Student: The target is an SAF domain-containing protein from Pseudomonadota.

Target sequence: MKTAWQALGQVDYAVKSSEQGNLKFRRSLYFVKDLQPGDLITPDAVRSVRPAFGLAPKYLASILGCRLVQPVTYGCPVTWEVLDKTAG

Starting minibinder: SNYFEANGYTFDVSKVETKEDMELVIKALLNAGSQDAFLRGLRAFVEMLAKRSKRRARRFREVLLEMKRKDPDLRIALENIAKSIERIFRDILQ

This is the structural model for those sequences.
Amino acid sequence: MKTAWQALGQVDYAVKSSEQGNLKFRRSLYFVKDLQPGDLITPDAVRSVRPAFGLAPKYLASILGCRLVQPVTYGCPVTWEVLDKTAG
Amino acid sequence: SNYFEANGYTFDVSKVETKEDMELVIKALLNAGSQDAFLRGLRAFVEMLAKRSKRRARRFREVLLEMKRKDPDLRIALENIAKSIERIFRDILQ
Repeated sequence: MKTAWQALGQVDYAVKSSEQGNLKFRRSLYFVKDLQPGDLITPDAVRSVRPAFGLAPKYLASILGCRLVQPVTYGCPVTWEVLDKTAG
Repeated sequence: SNYFEANGYTFDVSKVETKEDMELVIKALLNAGSQDAFLRGLRAFVEMLAKRSKRRARRFREVLLEMKRKDPDLRIALENIAKSIERIFRDILQ
């Protein structure tokens, strides 16, 4: 199947909803609670949703129990930058 | 150039007119790998769109906000950058 955004003819197929290729949105981890430095990441504080602005969901087990090194708010993507790297 | 590229997709900006066109652009932008990449792509596209039509740029803003309202994932994922998104539109549409 040709994609809806085929280069020749530019977006001609892109404007047809029936031929639109799937835009695949990958999931990633987001904070769903406000947390402070030193707080532990608990399962209820993180959710896997689209799009992929944060760590891939496969890292969920790796981050549970880590402590934060900076404040985060609801909707902040989970990234290694905000986590205490010595947590284990 | 009338062409905008985002994350493997190419759009003729002069043909971005309908809500469905605008939703497709937003979906392409959401394939960015980070908040910062999304915001850079958004600014670049809105600048190009507004240069052609500020009315379409205002409608594009409304389409983005509607997609966010209707999609529980986007309500979470865009919350943290909501002010940055509005700043982009304010800077360009003034």

Tutor: Every structure and binding outcome here is computed, not measured.

Student: Tell me plainly whether E5Y/Q35E in the binder helps or harms binding.

Tutor: It harms predicted binding greatly. Binder position 5 has no steady contact either way. In helix 2, E35 still meets target F53 and P77, where a charge may be unwelcome, while binder I76 loses target Y30 and V49.

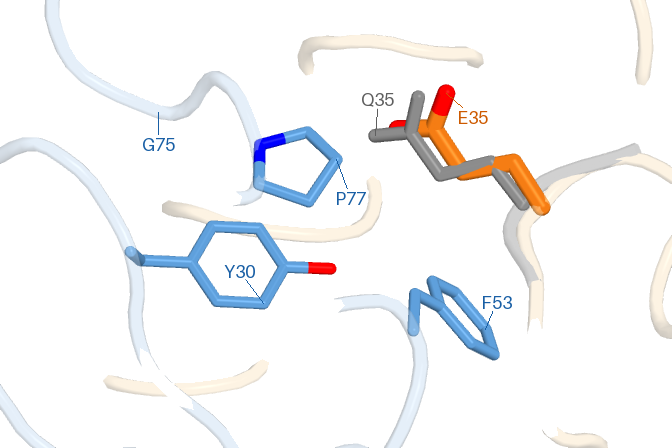
Q35E near target F53 and P77, with the old side chain gray, the new orange and target residues blue. Only one of the repeated predictions is pictured each time, with dashes for its possible hydrogen bonds; the description keeps to bonds found in a majority of the models.

Student: Is Y9L/E79Y an upgrade over the starting design?

Tutor: Yes, a predicted upgrade, and both mutations carry forward. On strand 2, L9 keeps target L23 and adds V15 and E19. In helix 4, Y79 meets target Y74 as glutamate did. Leucine may fit better, or the aromatic pairing may help; neither is tested alone.

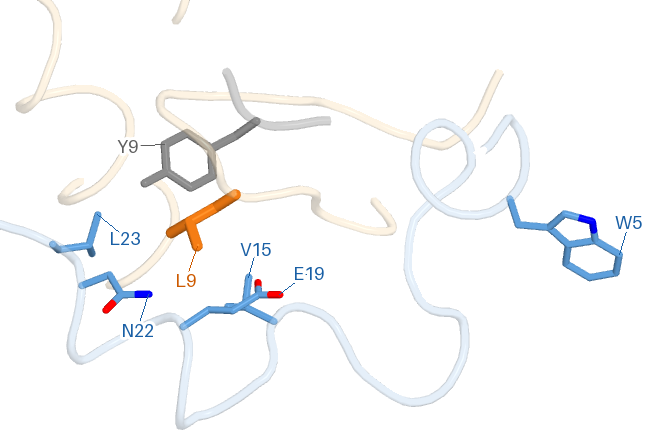
Y9L beside target V15, E19 and L23.

Student: Say whether E5Y/L9Y/Q35E hurts or helps.

Tutor: It hurts badly in the prediction. Binder Y5 finds no steady partner, restoring Y9 loses target E19, and E35 again puts a charge against nonpolar target F53 and P77.

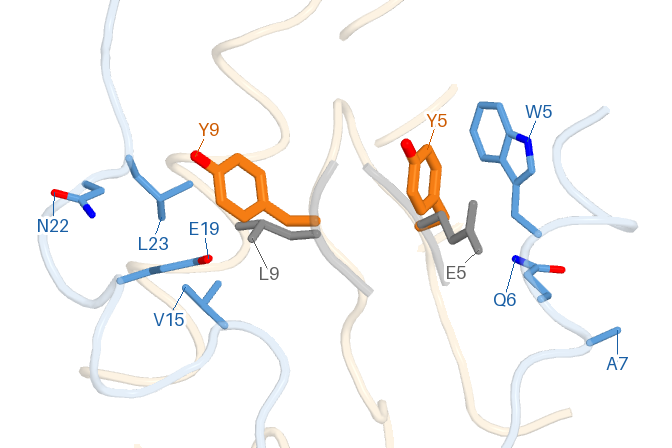
L9Y and E5Y with target W5, V15, E19 and L23.

Student: Evaluate the effect of just E5Y/L9Y on affinity.

Tutor: Predicted affinity decreases. Binder Y5 now reaches target W5, but Y9 loses target V15 and E19. The drop is milder than with Q35E included, suggesting that mutation does harm of its own.

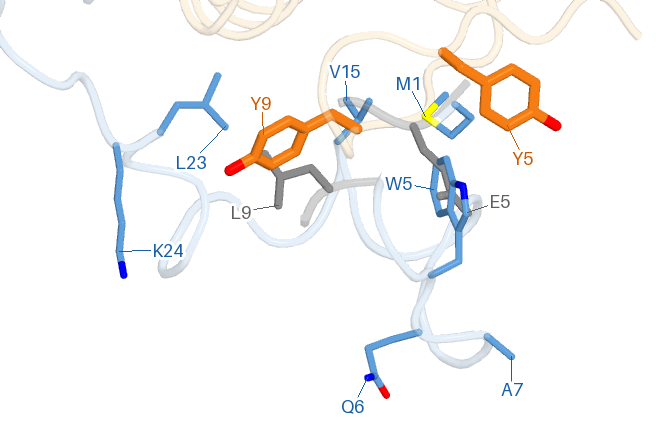
L9Y and E5Y with target W5, V15 and L23.

Student: Is the L9Y/Q35E variant worth synthesizing for tighter binding?

Tutor: No, it is expected to bind far worse. Binder Y9 trades target V15 and E19 for Q20. Binder E35 keeps glutamine's neighbors, so the likely cost there is shielding a charge from water.

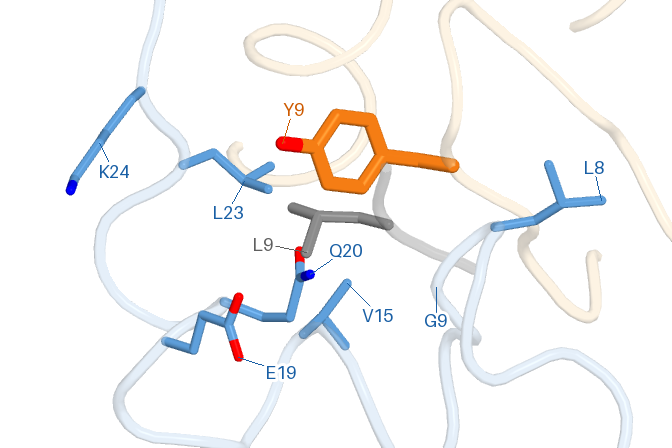
L9Y among target V15, E19, Q20 and L23.

Student: Does G33P/D73K help or harm?

Tutor: It harms predicted binding severely, leaving no reliable pose. The binder's loop residue G33 only grazes the target, but D73 in helix 4 forms a salt bridge with target R50 and a hydrogen bond to its backbone. Lysine may repel that arginine, and proline may strain the loop.

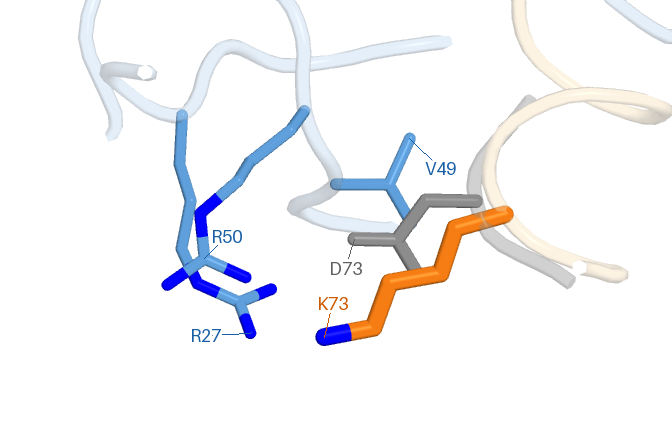
D73K overlaid on the earlier pose, near target R27, V49 and R50.

Student: Is K15L/L74F/I76K an upgrade over the best design so far?

Tutor: No, a steep predicted downgrade, with the binder's placement uncertain. Beforehand, its loop residue K15 contacts target V11 and Y13, its L74 hardly engages, and its I76, in helix 4, nestles among target Y30, V32, R47 and V49. Lysine plausibly suits that largely hydrophobic patch poorly.

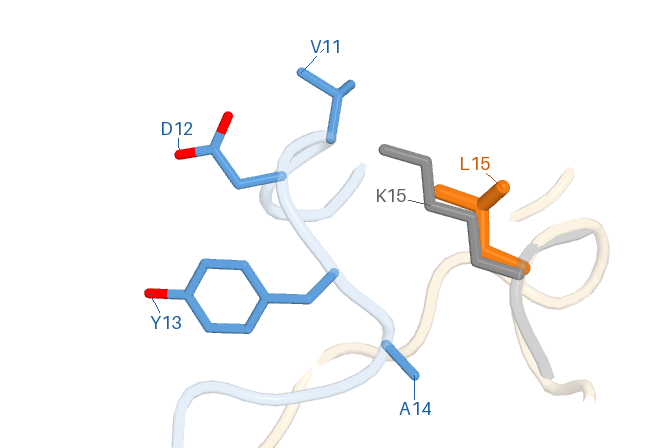
K15L overlaid on the earlier pose, beside target V11 and Y13.

Student: Does L9F/F38W/D73S hurt or help?

Tutor: It hurts modelled binding greatly. Binder F9 swaps target V15 for N22, and W38 in helix 2 stays against target F53. Binder S73 loses the salt bridge and hydrogen bond to target R50, a plausible contributor.

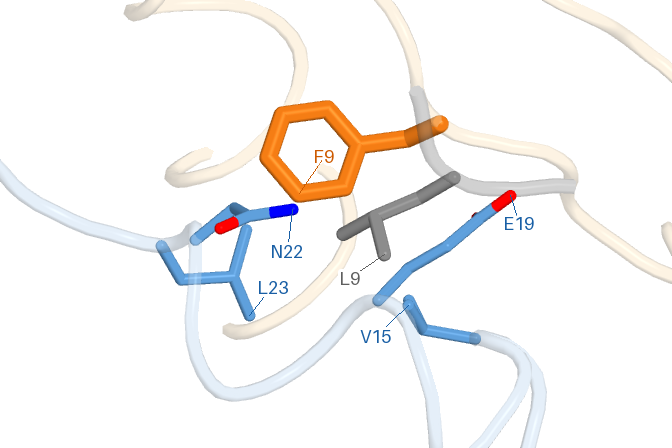
L9F with target V15, E19, N22 and L23.

Student: How does L30F/N31M affect affinity?

Tutor: Computed affinity falls sharply. In helix 1, F30 adds target F25 to its contact with P51, but M31 loses asparagine's hydrogen bond to the target K24 backbone. Extra nonpolar contact may not repay that loss.

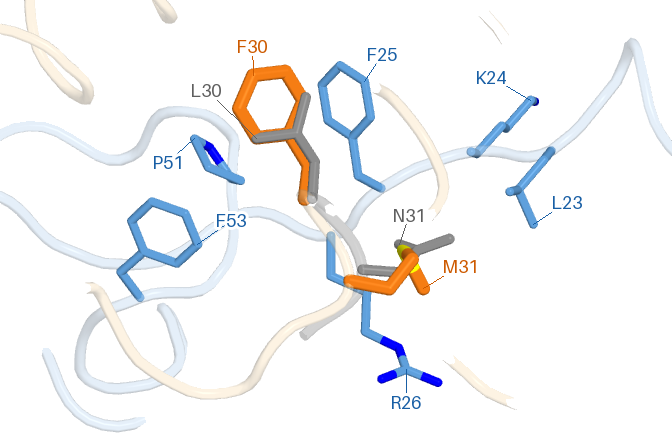
L30F and N31M near target K24, F25 and P51.

Student: Would D21Y/L78R/N80I be worth making?

Tutor: No, predicted binding is far weaker, and the pose shifts. In helix 1, Y21 loses target A14; in helix 4, R78 gives up a glancing touch on target F53; and loop residue I80 moves from target G75 to F53. With so much rearranged, blame is hard to assign.

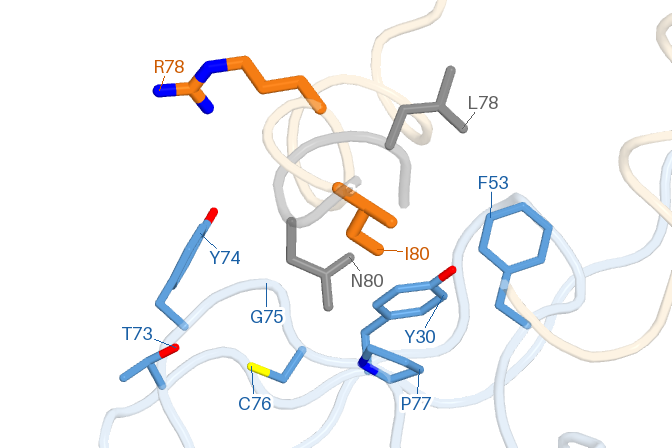
N80I and L78R with target F53, Y74 and G75.

Student: Plainly, does I76T/L78H help or harm?

Tutor: It does great harm in the model. Binder T76 hydrogen-bonds to target Y74 but leaves Y30, V32, R47 and V49, while binder H78 has no lasting contact. Threonine is probably too small and polar to replace isoleucine.

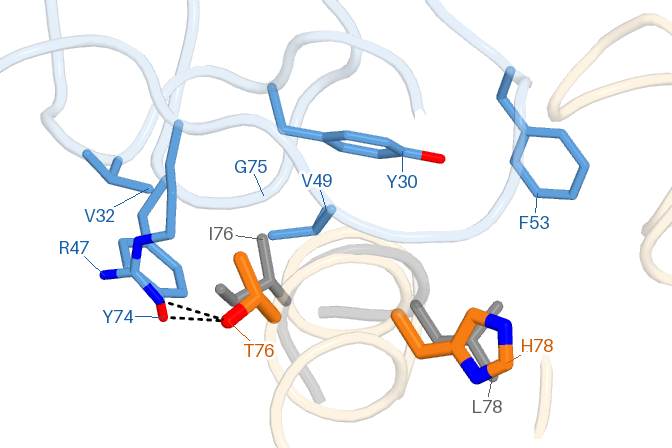
I76T and L78H with target Y30, V32, V49 and Y74.

Student: Is L24F/L30F/A32E an upgrade?

Tutor: No, a predicted downgrade. In helix 1, F24 gains target L23, and F30 gains target F25 and F53, while loop residue E32 finds no steady partner. However, binder K27 loses target F25 and binder I76 loses target Y30, so the added bulk may unsettle the fit.

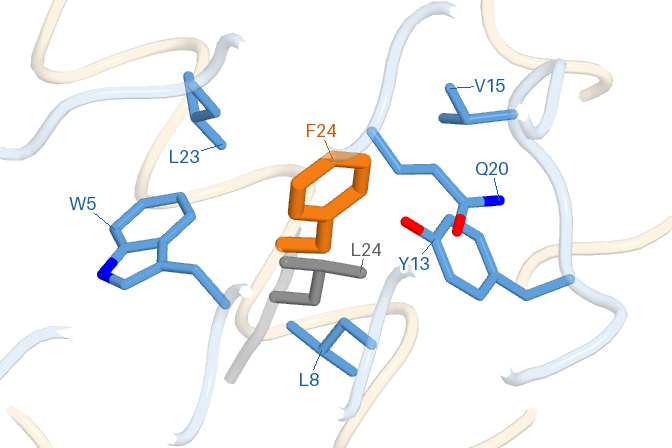
L24F beside target V15, Q20 and L23.

Student: Say whether K27I/L74W/I76N hurts or helps.

Tutor: It hurts predicted binding badly, and no trustworthy arrangement emerges. The mutations replace the helix 1 lysine resting on target F25, enlarge a marginal contact, and make binder position 76 polar. That last change may forfeit packing around target Y30 and V49.

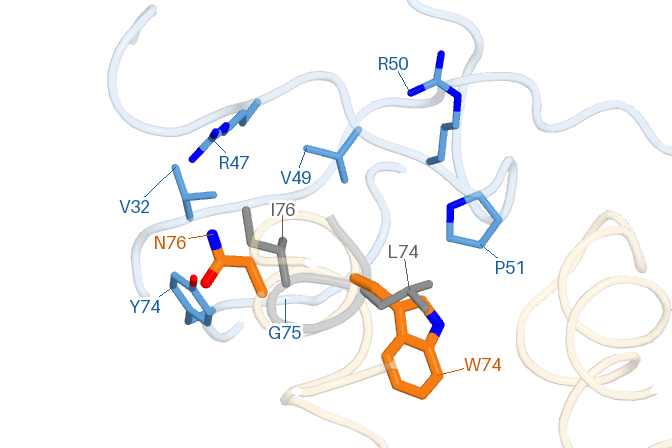
I76N and L74W overlaid on the earlier pose, near target V32, V49 and P51.

Student: Evaluate T10E/Q35E for affinity.

Tutor: Predicted affinity decreases greatly. Binder position 10, on strand 2, only brushes the target either way. Binder E35 again lies against target F53 and P77, consistent with that surface preferring a neutral partner.

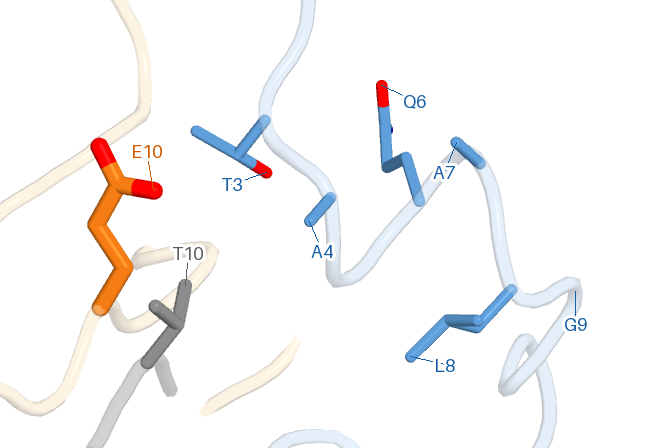
T10E near target Q6, A7 and L8.

Student: Is T10Y/I76W worth synthesizing?

Tutor: No, it is expected to bind far worse and cannot be placed with confidence. Binder T10 is peripheral, whereas I76 fits between target Y30, V32, R47 and V49. Tryptophan is hydrophobic but perhaps too large there.

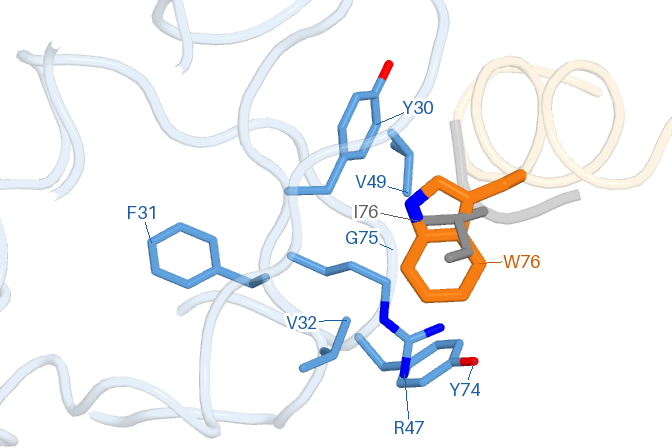
I76W overlaid on the earlier pose, among target Y30, V32, R47 and V49.

Student: Does L9M/D73W help or harm?

Tutor: It harms computed binding greatly. Binder M9 exchanges target E19 for Q20. Binder W73 still rests on target V49 and R50 but lacks aspartate's salt bridge and hydrogen bond, suggesting that packing alone is insufficient there.

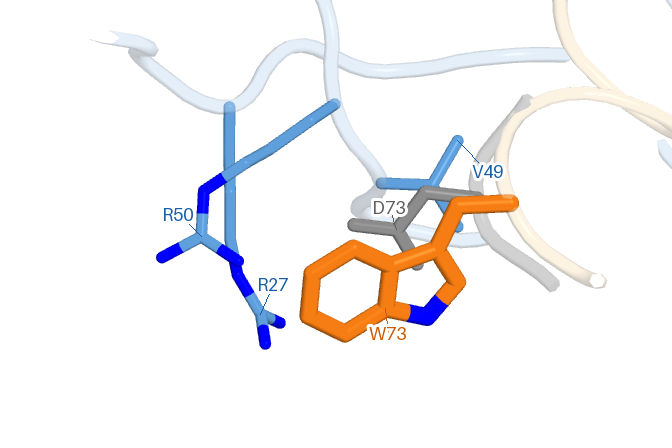
D73W beside target R27, V49 and R50.

Student: Is L9R/A28S/R75K an upgrade over the best design so far?

Tutor: Yes, a predicted upgrade, and all three mutations are kept. Binder R9 replaces leucine's packing with a salt bridge to target E19. In helix 1, S28 skims target L23 as alanine did, and binder position 75 still has no steady contact. Binder L30 and I76 also regain target F25 and Y74, respectively. The charge pairing is a plausible cause, though no variant isolates it.

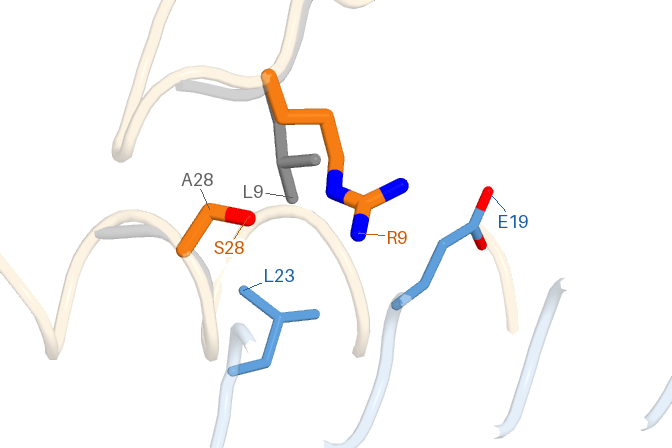
L9R and A28S near target E19 and L23, with the old binder overlaid on the new pose.

Student: Which design is best overall?

Tutor: That one, carrying Y9R/A28S/R75K/E79Y relative to the start. It is predicted to bind far better than the starting design, with a confidently modelled interface.

Final sequence: SNYFEANGRTFDVSKVETKEDMELVIKSLLNAGSQDAFLRGLRAFVEMLAKRSKRRARRFREVLLEMKRKDPDLKIALYNIAKSIERIFRDILQ

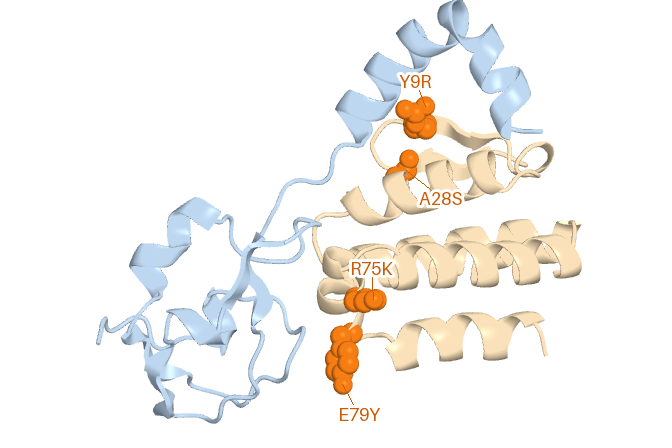
The final complex, with the target pale blue, the binder pale orange and side chains changed from the start as orange spheres.

Student: What does this target want from a binder?

Tutor: The predictions favor a medium-sized hydrophobic side chain, isoleucine, at binder position 76, against target Y30, V32, R47, V49 and Y74. They favor aspartate at 73, hydrogen-bonding to the target R50 backbone, and neutral glutamine at 35, against target F53 and P77. Arginine at 9, paired with target E19, and tyrosine at 79, against target Y74, both accompany gains. Binder K27, L30 and N31 cover target F25, and binder F38 covers target F53.

They disfavor glutamate at 35, losing the aspartate at 73, polar or oversized residues at 76, and extra aromatic bulk along helix 1. Because the mutations come in groups, these preferences remain inferences.